User: The target is V-type ATP synthase subunit A from Bacteroidales, possibly just one domain of it, and the binder is a 68-residue minibinder.

Target sequence: MRRERRFNKMPVPHLNIRIVQRGKEASEQIDILGDDGVPVEYHDRFWKSELIDFVILQQDAFDAVDANTPLDRQRYMYNLVLDICDRKFGFDDFQSCVEFYKSLINLFKQLNYSEWESDKFAEYRARIDEMVAAKESNK

Starting binder: MSDKEKLQILLAKIRATDDVRLQQFYFDQAMEIMRNSPSVLRSDDVLDSFILGQQAVKRGKARARAAQ

Predicted structure:
Amino acid sequence: MRRERRFNKMPVPHLNIRIVQRGKEASEQIDILGDDGVPVEYHDRFWKSELIDFVILQQDAFDAVDANTPLDRQRYMYNLVLDICDRKFGFDDFQSCVEFYKSLINLFKQLNYSEWESDKFAEYRARIDEMVAAKESNK
Amino acid sequence: MSDKEKLQILLAKIRATDDVRLQQFYFDQAMEIMRNSPSVLRSDDVLDSFILGQQAVKRGKARARAAQ
């Protein structure tokens, strides 16, 4: 167990419940035990960190679109990703988790390429809501 | 220095230069802070600064490619 004994009044950053930090911890357990060797919640943490990396942090996937996107639209997109990452999902198994996040990432791609306030934007936005609601566990 | 303060300094350095390679160098560090503490983006002014810095780097890279 890594360094959990050093709690001060401030949360330790490497033990913070921040999504990316938890994703790194989950990735390490998956590497050690394999996909089937860890609880589905570790796969969920890993994929949430992948979602943030893909939508928010990566430079190349959205270069032409993101460079010229209005600030309020991009703020909307990033807050949407962060809000989804704060939700709790109930997955039956590893494969349903992977399928969910891969589909979600694809919808974010389509949403980002759609014109603001277009019918396509509204369609992809609604599909994201449907997917999230279908997998969100208890409130 | 807090992660939010470090991030703001890096983003200000991106705005202070026209050198796209230096902009990318600072933004790579900004991305690492964000990976470790994504909650810093929950502040609207930090989020706006991050988006603007990101866009400045992307535009600088596009200009560099066009000049080749």

What is the site like?

Reply: It is mostly helical. The target's Ile56, Leu57, Leu71, Tyr78 and Leu82 offer hydrophobic surface, bordered by its basic Arg75 and acidic Asp53, Asp60, Asp63, Asp66, Asp83 and Asp86. The binder meets it with its second, third and fourth helices. All structures and outcomes here are computed, with no binding measurements behind them.

User: What is the expected affinity change for binder edits Arg35 to Ser and Lys61 to Phe?

Reply: A predicted decrease, so the start remains the working design. Arg35, on the second helix, and Lys61, on the fourth, form salt bridges with target Asp53 and Asp60 respectively. In a shifted pose, the serine lies against target Ile17 and the phenylalanine finds no stable partner. Losing those charge pairs plausibly explains the decline.

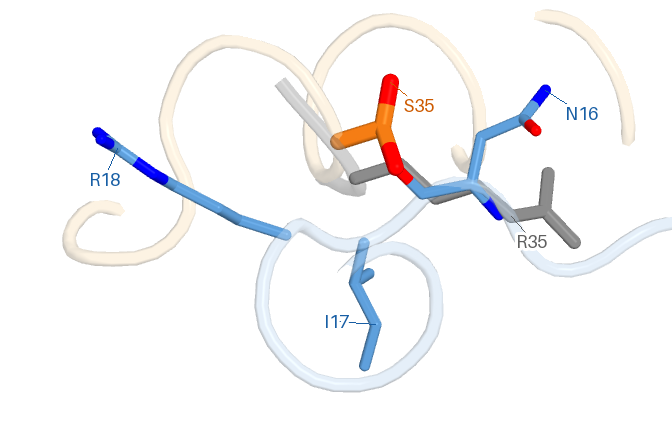
Arg35 to Ser near target Asn16, Ile17 and Arg18, with the old binder overlaid on the new pose, the old side chain gray, the new orange and target residues blue. Throughout, dashed lines are the polar contacts of just the one model drawn; the text follows the consensus of the predictions, so the two can differ.

User: Is binding enhanced by Leu47 to Phe, Leu52 to Ala and Lys61 to Arg?

Reply: No, it is predicted to be greatly diminished, with no reliable placement of the binder. Leu47, on the fourth helix, normally rests against target Arg75 and Tyr78, where a ring may fit poorly. Leu52 has no lasting target contact and arginine keeps position 61 positive, though neither edit can be cleared.

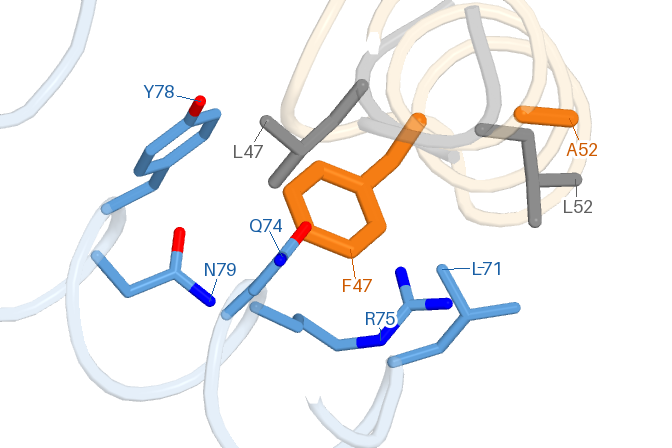
Leu47 to Phe and Leu52 to Ala beside target Leu71, Arg75 and Tyr78.

User: Would you expect Arg42 to Trp with Leu47 to Phe to destabilise the complex?

Reply: Yes, severely, according to the prediction, which yields no dependable arrangement. Arg42, on the third helix, bridges to target Asp83 and Asp86 and hydrogen-bonds to the backbone of target Leu82. Tryptophan cannot supply that charge, and the ring at 47 may add to the trouble.

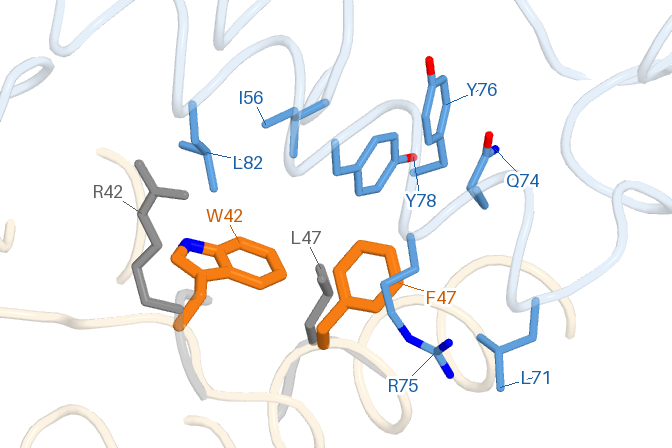
Arg42 to Trp and Leu47 to Phe, overlaid on the earlier pose, near target Arg75, Tyr78 and Leu82.

User: Is the candidate with Arg35 to Ser and Gln54 to Phe a weaker or stronger partner?

Reply: Much weaker, the modelling suggests, and its position is unresolved. Gln54, on the fourth helix, hydrogen-bonds to target Tyr78 and the backbone of target Ile56. A phenylalanine side chain can do neither, and serine again removes the charge facing target Asp53.

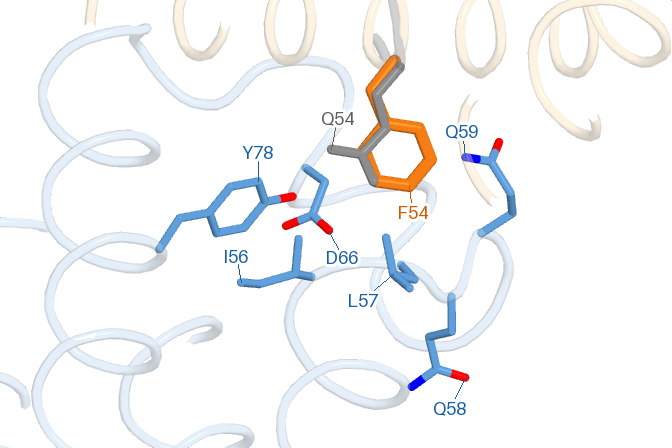
Gln54 to Phe, overlaid on the earlier pose, near target Ile56, Gln59 and Tyr78.

User: Indicate whether Pro38 to Thr with Leu41 to Met raises, lowers or preserves binding.

Reply: It preserves predicted binding, and the working design stands. On the third helix, threonine adds contact with target Ile19 and the backbone of Val20. Methionine extends leucine's contact with target Ile56 to Ile52, Leu57 and Leu82. Binder Arg42, however, loses its bonds to target Leu82 and Asp83, so gains and losses may cancel.

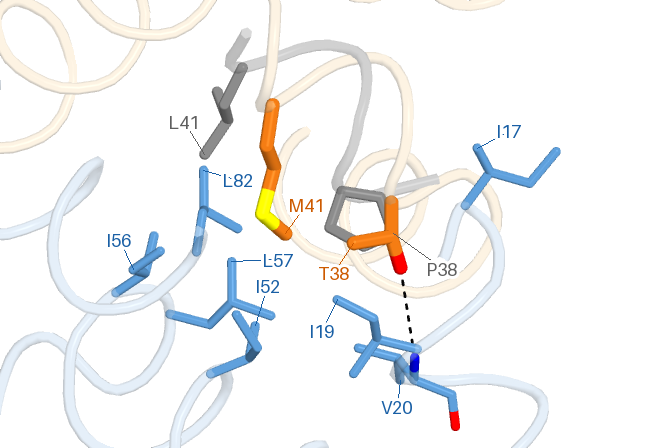
Pro38 to Thr and Leu41 to Met among target Ile19, Val20, Ile52, Ile56 and Leu82.

User: How should affinity change with Glu32 to Met, Arg35 to Thr and Gln54 to Lys?

Reply: A large decrease is predicted, and no convincing complex emerges. Glu32 has no regular target partner, but threonine gives up the salt bridge to target Asp53, while lysine puts a charge where a neutral amide meets target Ile56 and Tyr78. Their separate effects are unknown.

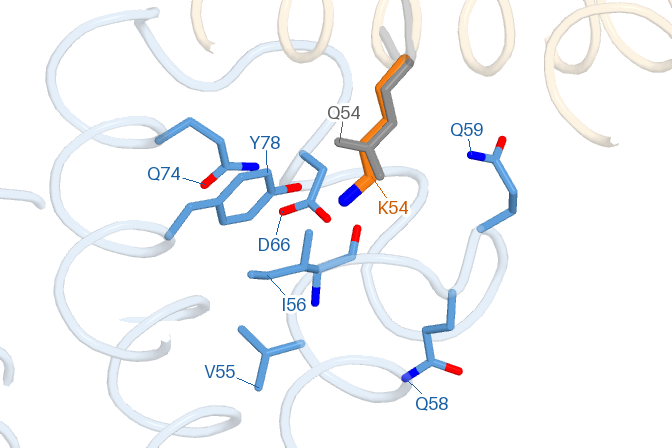
Gln54 to Lys, overlaid on the earlier pose, near target Ile56, Gln58 and Tyr78.

User: Do Arg35 to Met and Lys61 to Tyr enhance binding?

Reply: No, predicted binding is diminished. The binder moves, leaving methionine against target Ile17 and tyrosine without a lasting contact. The salt bridges to target Asp53 and Asp60 are gone, suggesting that a long neutral side chain is no substitute for charge in at least one of these places.

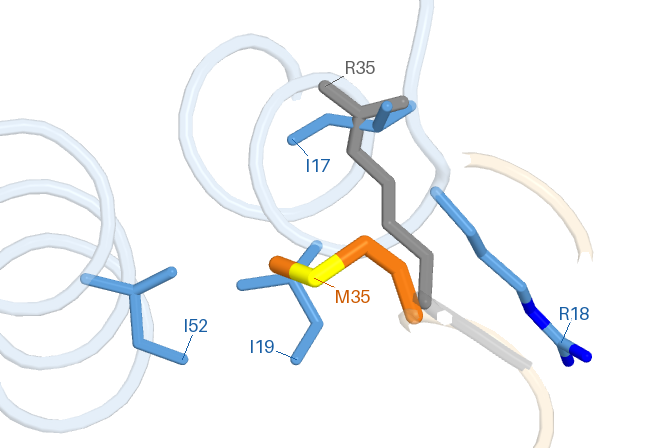
Arg35 to Met near target Ile17, Ile19 and Ile52, with the old binder overlaid on the new pose.

User: Would Met31 to Thr with Lys58 to Trp destabilise the complex?

Reply: No, predicted stability stays about the same, so neither is kept. Threonine, on the second helix, retains methionine's contact with target Leu57 but not Gln59. Tryptophan, on the fourth, forfeits lysine's salt bridges to target Asp63 and Asp66 yet still lies against Asp66 and Ala67. Its broad ring may compensate.

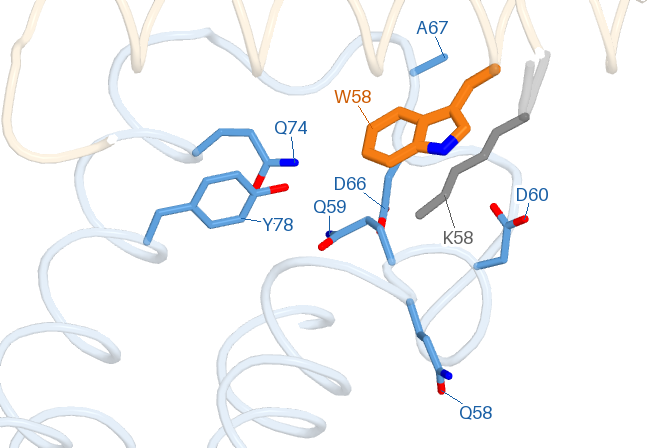
Lys58 to Trp near target Asp60, Asp66 and Ala67.

User: Do Arg42 to Trp, Lys58 to Arg and Arg59 to Glu make a weaker or stronger partner?

Reply: Weaker, it appears from the prediction. The binder repositions, and tryptophan trades the salt bridges with target Asp83 and Asp86 for a hydrophobic patch including Val20, Ile52 and Ile56. Binder Arg58 touches target Phe62, Val65 and Ala67 without forming salt bridges, and glutamate drops the hydrogen bond to the Ala67 backbone. The new packing seems not to repay these losses.

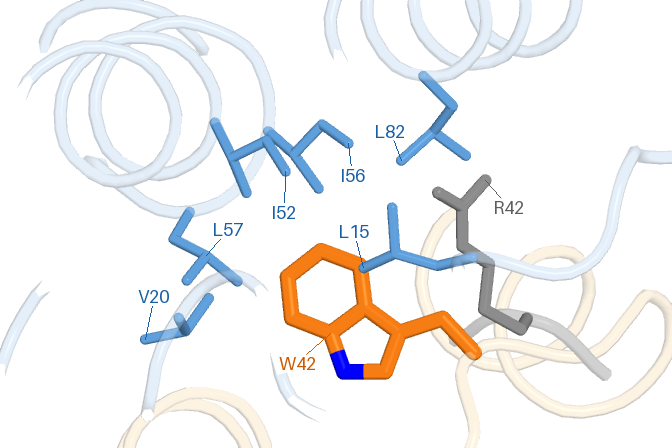
Arg42 to Trp among target Val20, Ile52 and Ile56, with the old binder overlaid on the new pose.

User: Does Arg35 to Gln with Leu41 to Phe raise, lower or preserve binding?

Reply: It lowers predicted binding. In an altered pose, glutamine leaves target Asp53 and only grazes Ile17, Val20 and Gln21. Phenylalanine leaves target Ile56 and just brushes Pro13. Binder Arg42 also loses target Leu82 and Asp83, so the disruption extends beyond the edited residues.

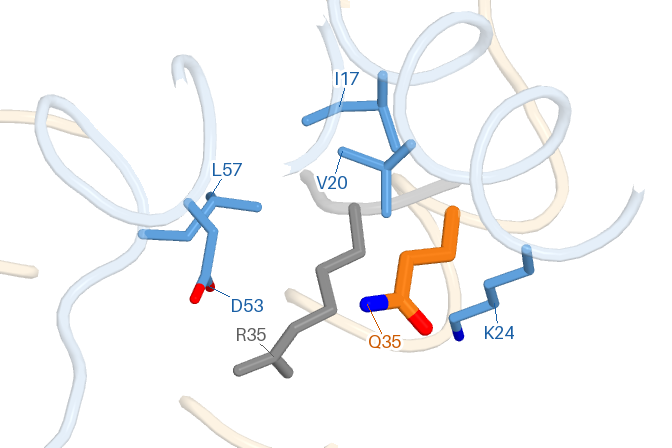
Arg35 to Gln near target Ile17, Val20 and Asp53.

User: What affinity change is expected from Met34 to Ser and Lys58 to Asn?

Reply: A steep predicted decrease, with no trustworthy pose. Met34, on the second helix, leans on target Leu57, and Lys58 reaches target Asp63, Asp66 and Ala67. Both replacements are short and polar, so they probably surrender packing along with the lysine's charge.

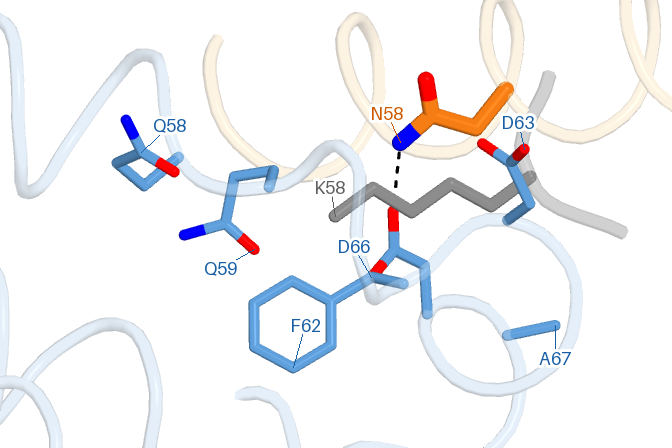
Lys58 to Asn near target Asp63, Asp66 and Ala67.

User: Is binding enhanced by Met31 to Arg and Gly53 to Ala?

Reply: Yes, it is predicted to be enhanced, and this becomes the working design. Arginine keeps methionine's contact with target Leu57 but not Gln59, and position 53 stays clear of the target, so the contacts do not explain the gain. Alanine may steady the fourth helix, and arginine may suit the acidic surroundings.

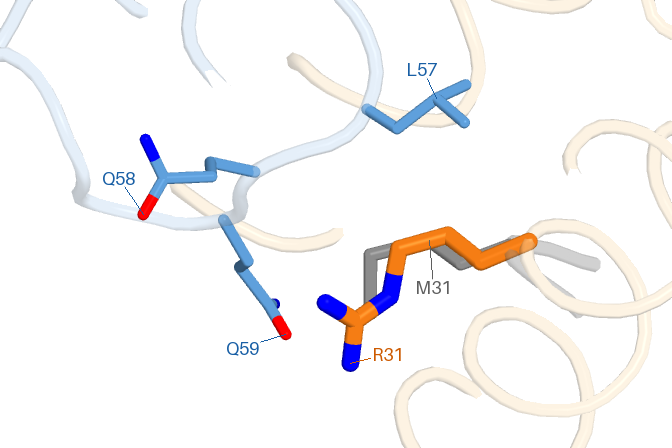
Met31 to Arg near target Leu57, Gln58 and Gln59.

User: Would you expect Ser37 to Asn with Ser43 to Asn to destabilise the complex?

Reply: No, the modelled complex is stabilised, and both edits join the working design. They sit in loops flanking the binder's third helix, and neither position holds a steady target contact before or after. An effect on loop shape is possible, but the interface offers no explanation.

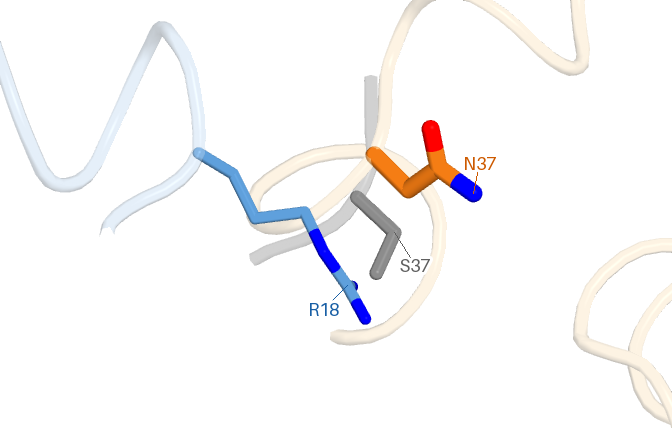
Ser37 to Asn near target Arg18.

User: Is the candidate with Glu32 to Ala, Asn37 to Ser and Asp48 to His weaker or stronger?

Reply: Weaker, by prediction. On the fourth helix, Asp48's salt bridge with target Arg75 becomes a hydrogen bond from histidine. Binder Asp44 picks up a bridge to that arginine, but binder Lys58 loses its own to target Asp66. Positions 32 and 37 stay off the target, although undoing Asn37 could also contribute.

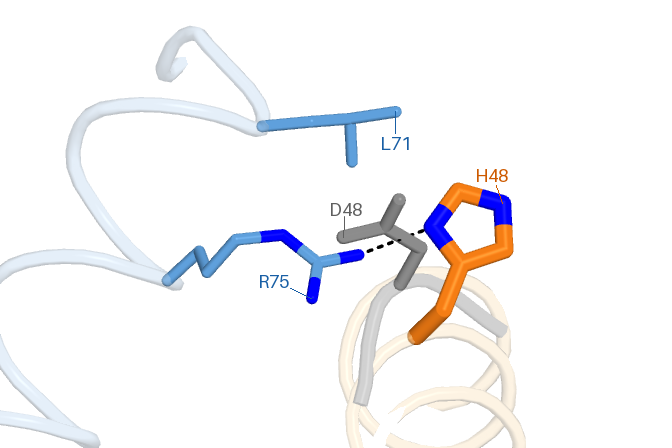
Asp48 to His beside target Leu71 and Arg75.

User: Indicate whether Asn37 to Ser, Pro38 to Gly and Gln54 to Lys raise, lower or preserve binding.

Reply: They lower it in the prediction. Position 37 remains out of contact, and glycine gives up the packing that Pro38 now makes with target Ile52. Lysine retains the hydrogen bonds to target Ile56 and Tyr78 and adds one to the Gln58 backbone. But the pose moves, separating binder Phe50 from target Tyr78 and breaking salt bridges to target Asp60 and Asp66, which may outweigh the additions.

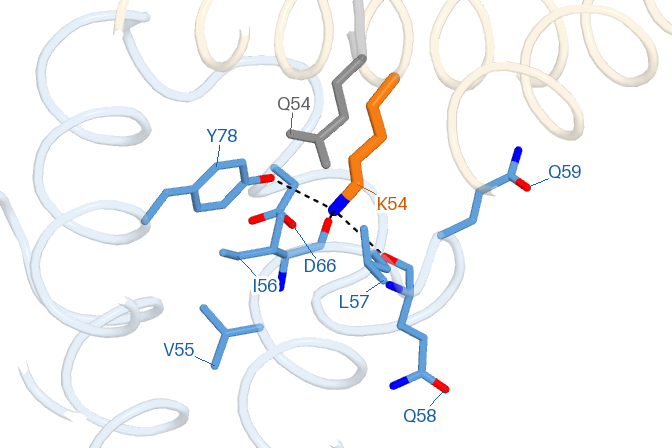
Gln54 to Lys near target Ile56, Gln58 and Tyr78.

User: What is the expected affinity change for Leu47 to Gln with Ile51 to His?

Reply: None to speak of is predicted, and the working design is unchanged. In a shifted pose, glutamine keeps leucine's packing on target Arg75 and Tyr78 and hydrogen-bonds to Asn79. Histidine keeps isoleucine's contacts with target Leu71 and Gln74, exchanging Arg75 and Tyr78 for a bond to the Thr69 backbone. Polar residues seem acceptable here when they find partners.

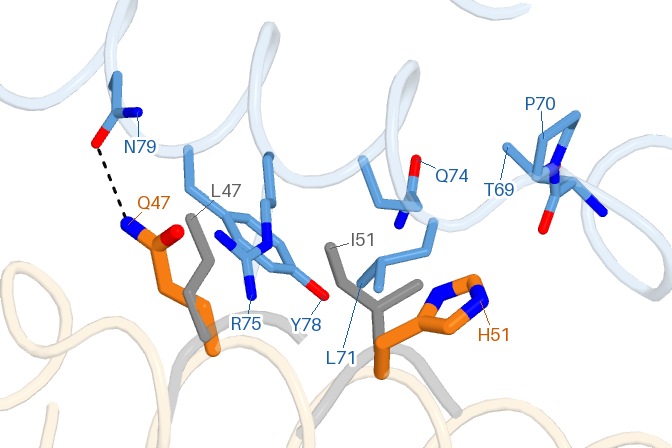
Ile51 to His and Leu47 to Gln near target Thr69, Leu71, Tyr78 and Asn79.

User: Do Met34 to Phe, Leu41 to Phe and Arg59 to Glu enhance binding?

Reply: Yes, predicted binding is enhanced, and all are carried forward. The binder resettles, with Phe34 leaving target Leu57 to nestle among Ile52, Ile56, Tyr78 and Leu82. Phe41 rests on target Leu82, which leucine only skimmed, and binder Arg31 gains a salt bridge to target Asp53. Glutamate loses only glancing contacts with target Ala67 and Asn68. Better hydrophobic filling is a plausible cause, but the edits at 41 and 59 each appeared in weaker candidates, so context likely matters.

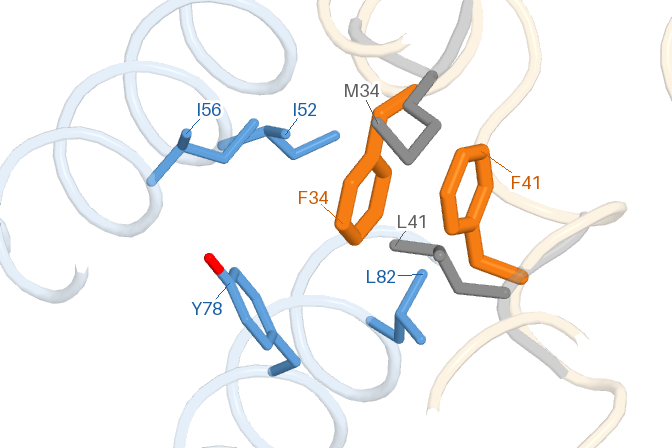
Met34 to Phe and Leu41 to Phe against target Ile52, Ile56, Tyr78 and Leu82, with the old binder overlaid on the new pose.

User: Would Arg31 to Leu, Glu32 to Tyr and Leu47 to Ala destabilise the complex?

Reply: Yes, the prediction is a major destabilisation that leaves the binder's placement uncertain. Leucine cannot keep the salt bridge to target Asp53, and alanine probably falls short of target Tyr78. Glu32 only grazes target Gln21, so the tyrosine's part is hard to judge.

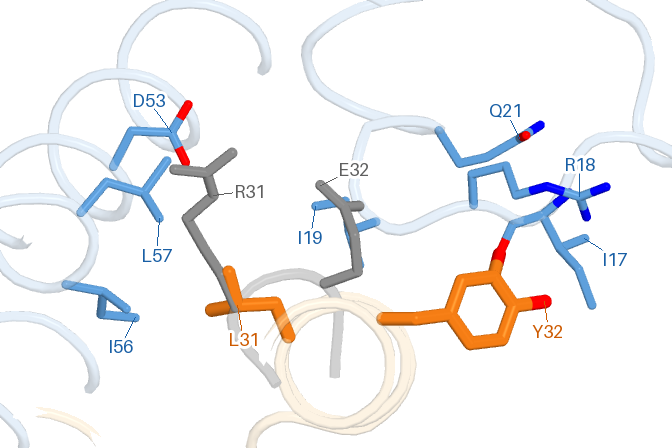
Arg31 to Leu and Glu32 to Tyr near target Gln21, Asp53 and Ile56.

User: Is the candidate with Phe41 to Tyr and Asp48 to Arg a weaker or stronger partner?

Reply: Far weaker, it appears, as the prediction settles on no credible complex. Arginine replaces the acid paired with target Arg75, probably turning attraction into repulsion. Tyrosine adds a hydroxyl beside the target's hydrophobic Leu82, which could also be costly.

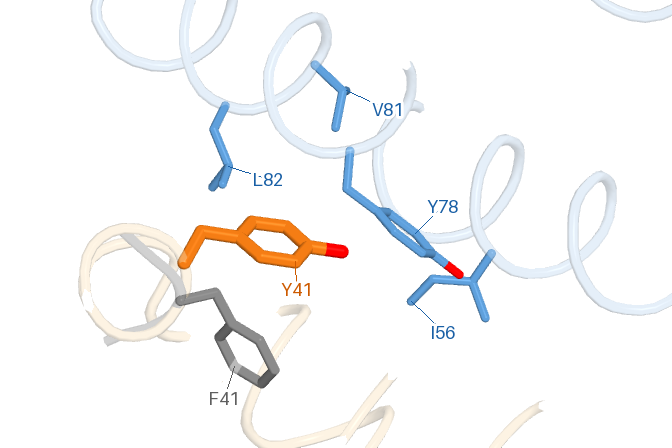
Phe41 to Tyr, overlaid on the earlier pose, near target Ile56, Tyr78 and Leu82.

User: Which design is best overall?

Reply: The one carrying Met31 to Arg, Met34 to Phe, Ser37 to Asn, Leu41 to Phe, Ser43 to Asn, Gly53 to Ala and Arg59 to Glu. It is predicted to bind far better than the start, with a confidently modelled interface.

Final binder: MSDKEKLQILLAKIRATDDVRLQQFYFDQAREIFRNNPSVFRNDDVLDSFILAQQAVKEGKARARAAQ

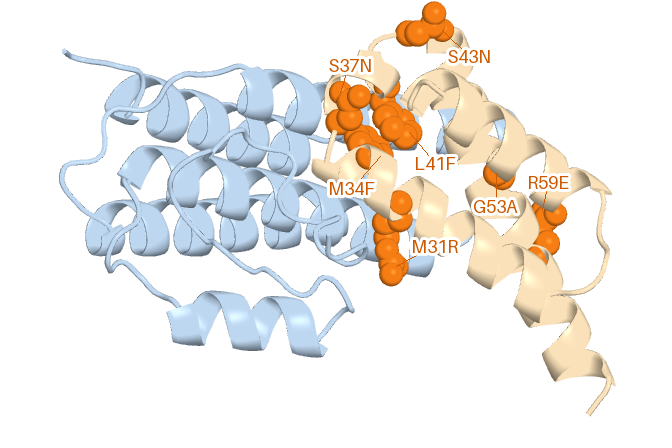
The whole final complex, with the target pale blue, the binder pale orange and side chains that differ from the start as orange spheres.

User: What does this target want from a binder?

Reply: The predictions favor a hydrophobic centre ringed by matching charges. Binder Phe27, Phe34, Pro38, Phe41 and Phe50 cover target Ile52, Ile56, Tyr78 and Leu82. Binder Leu47 and Ile51 continue the packing around target Tyr78 and Leu71, and together tolerate polar replacements that hydrogen-bond.

Around that centre, they favor binder Arg31 facing target Asp53, Arg35 facing Glu50, Arg42 facing Asp83 and Asp86, and an acid at 48 facing Arg75. Binder Gln54 supplies hydrogen bonds to target Asp60, Tyr78 and the Ile56 backbone. Binder Lys58 reaches the backbone of target Gln59 and Phe62, though tryptophan is tolerated there in an earlier design.

The predictions weigh against removing the arginines at binder positions 35 and 42, losing the acid at 48, replacing Gln54, shortening 34 and 58, or putting phenylalanine or alanine at 47. Because every edit comes with others, these preferences are inferences from combinations.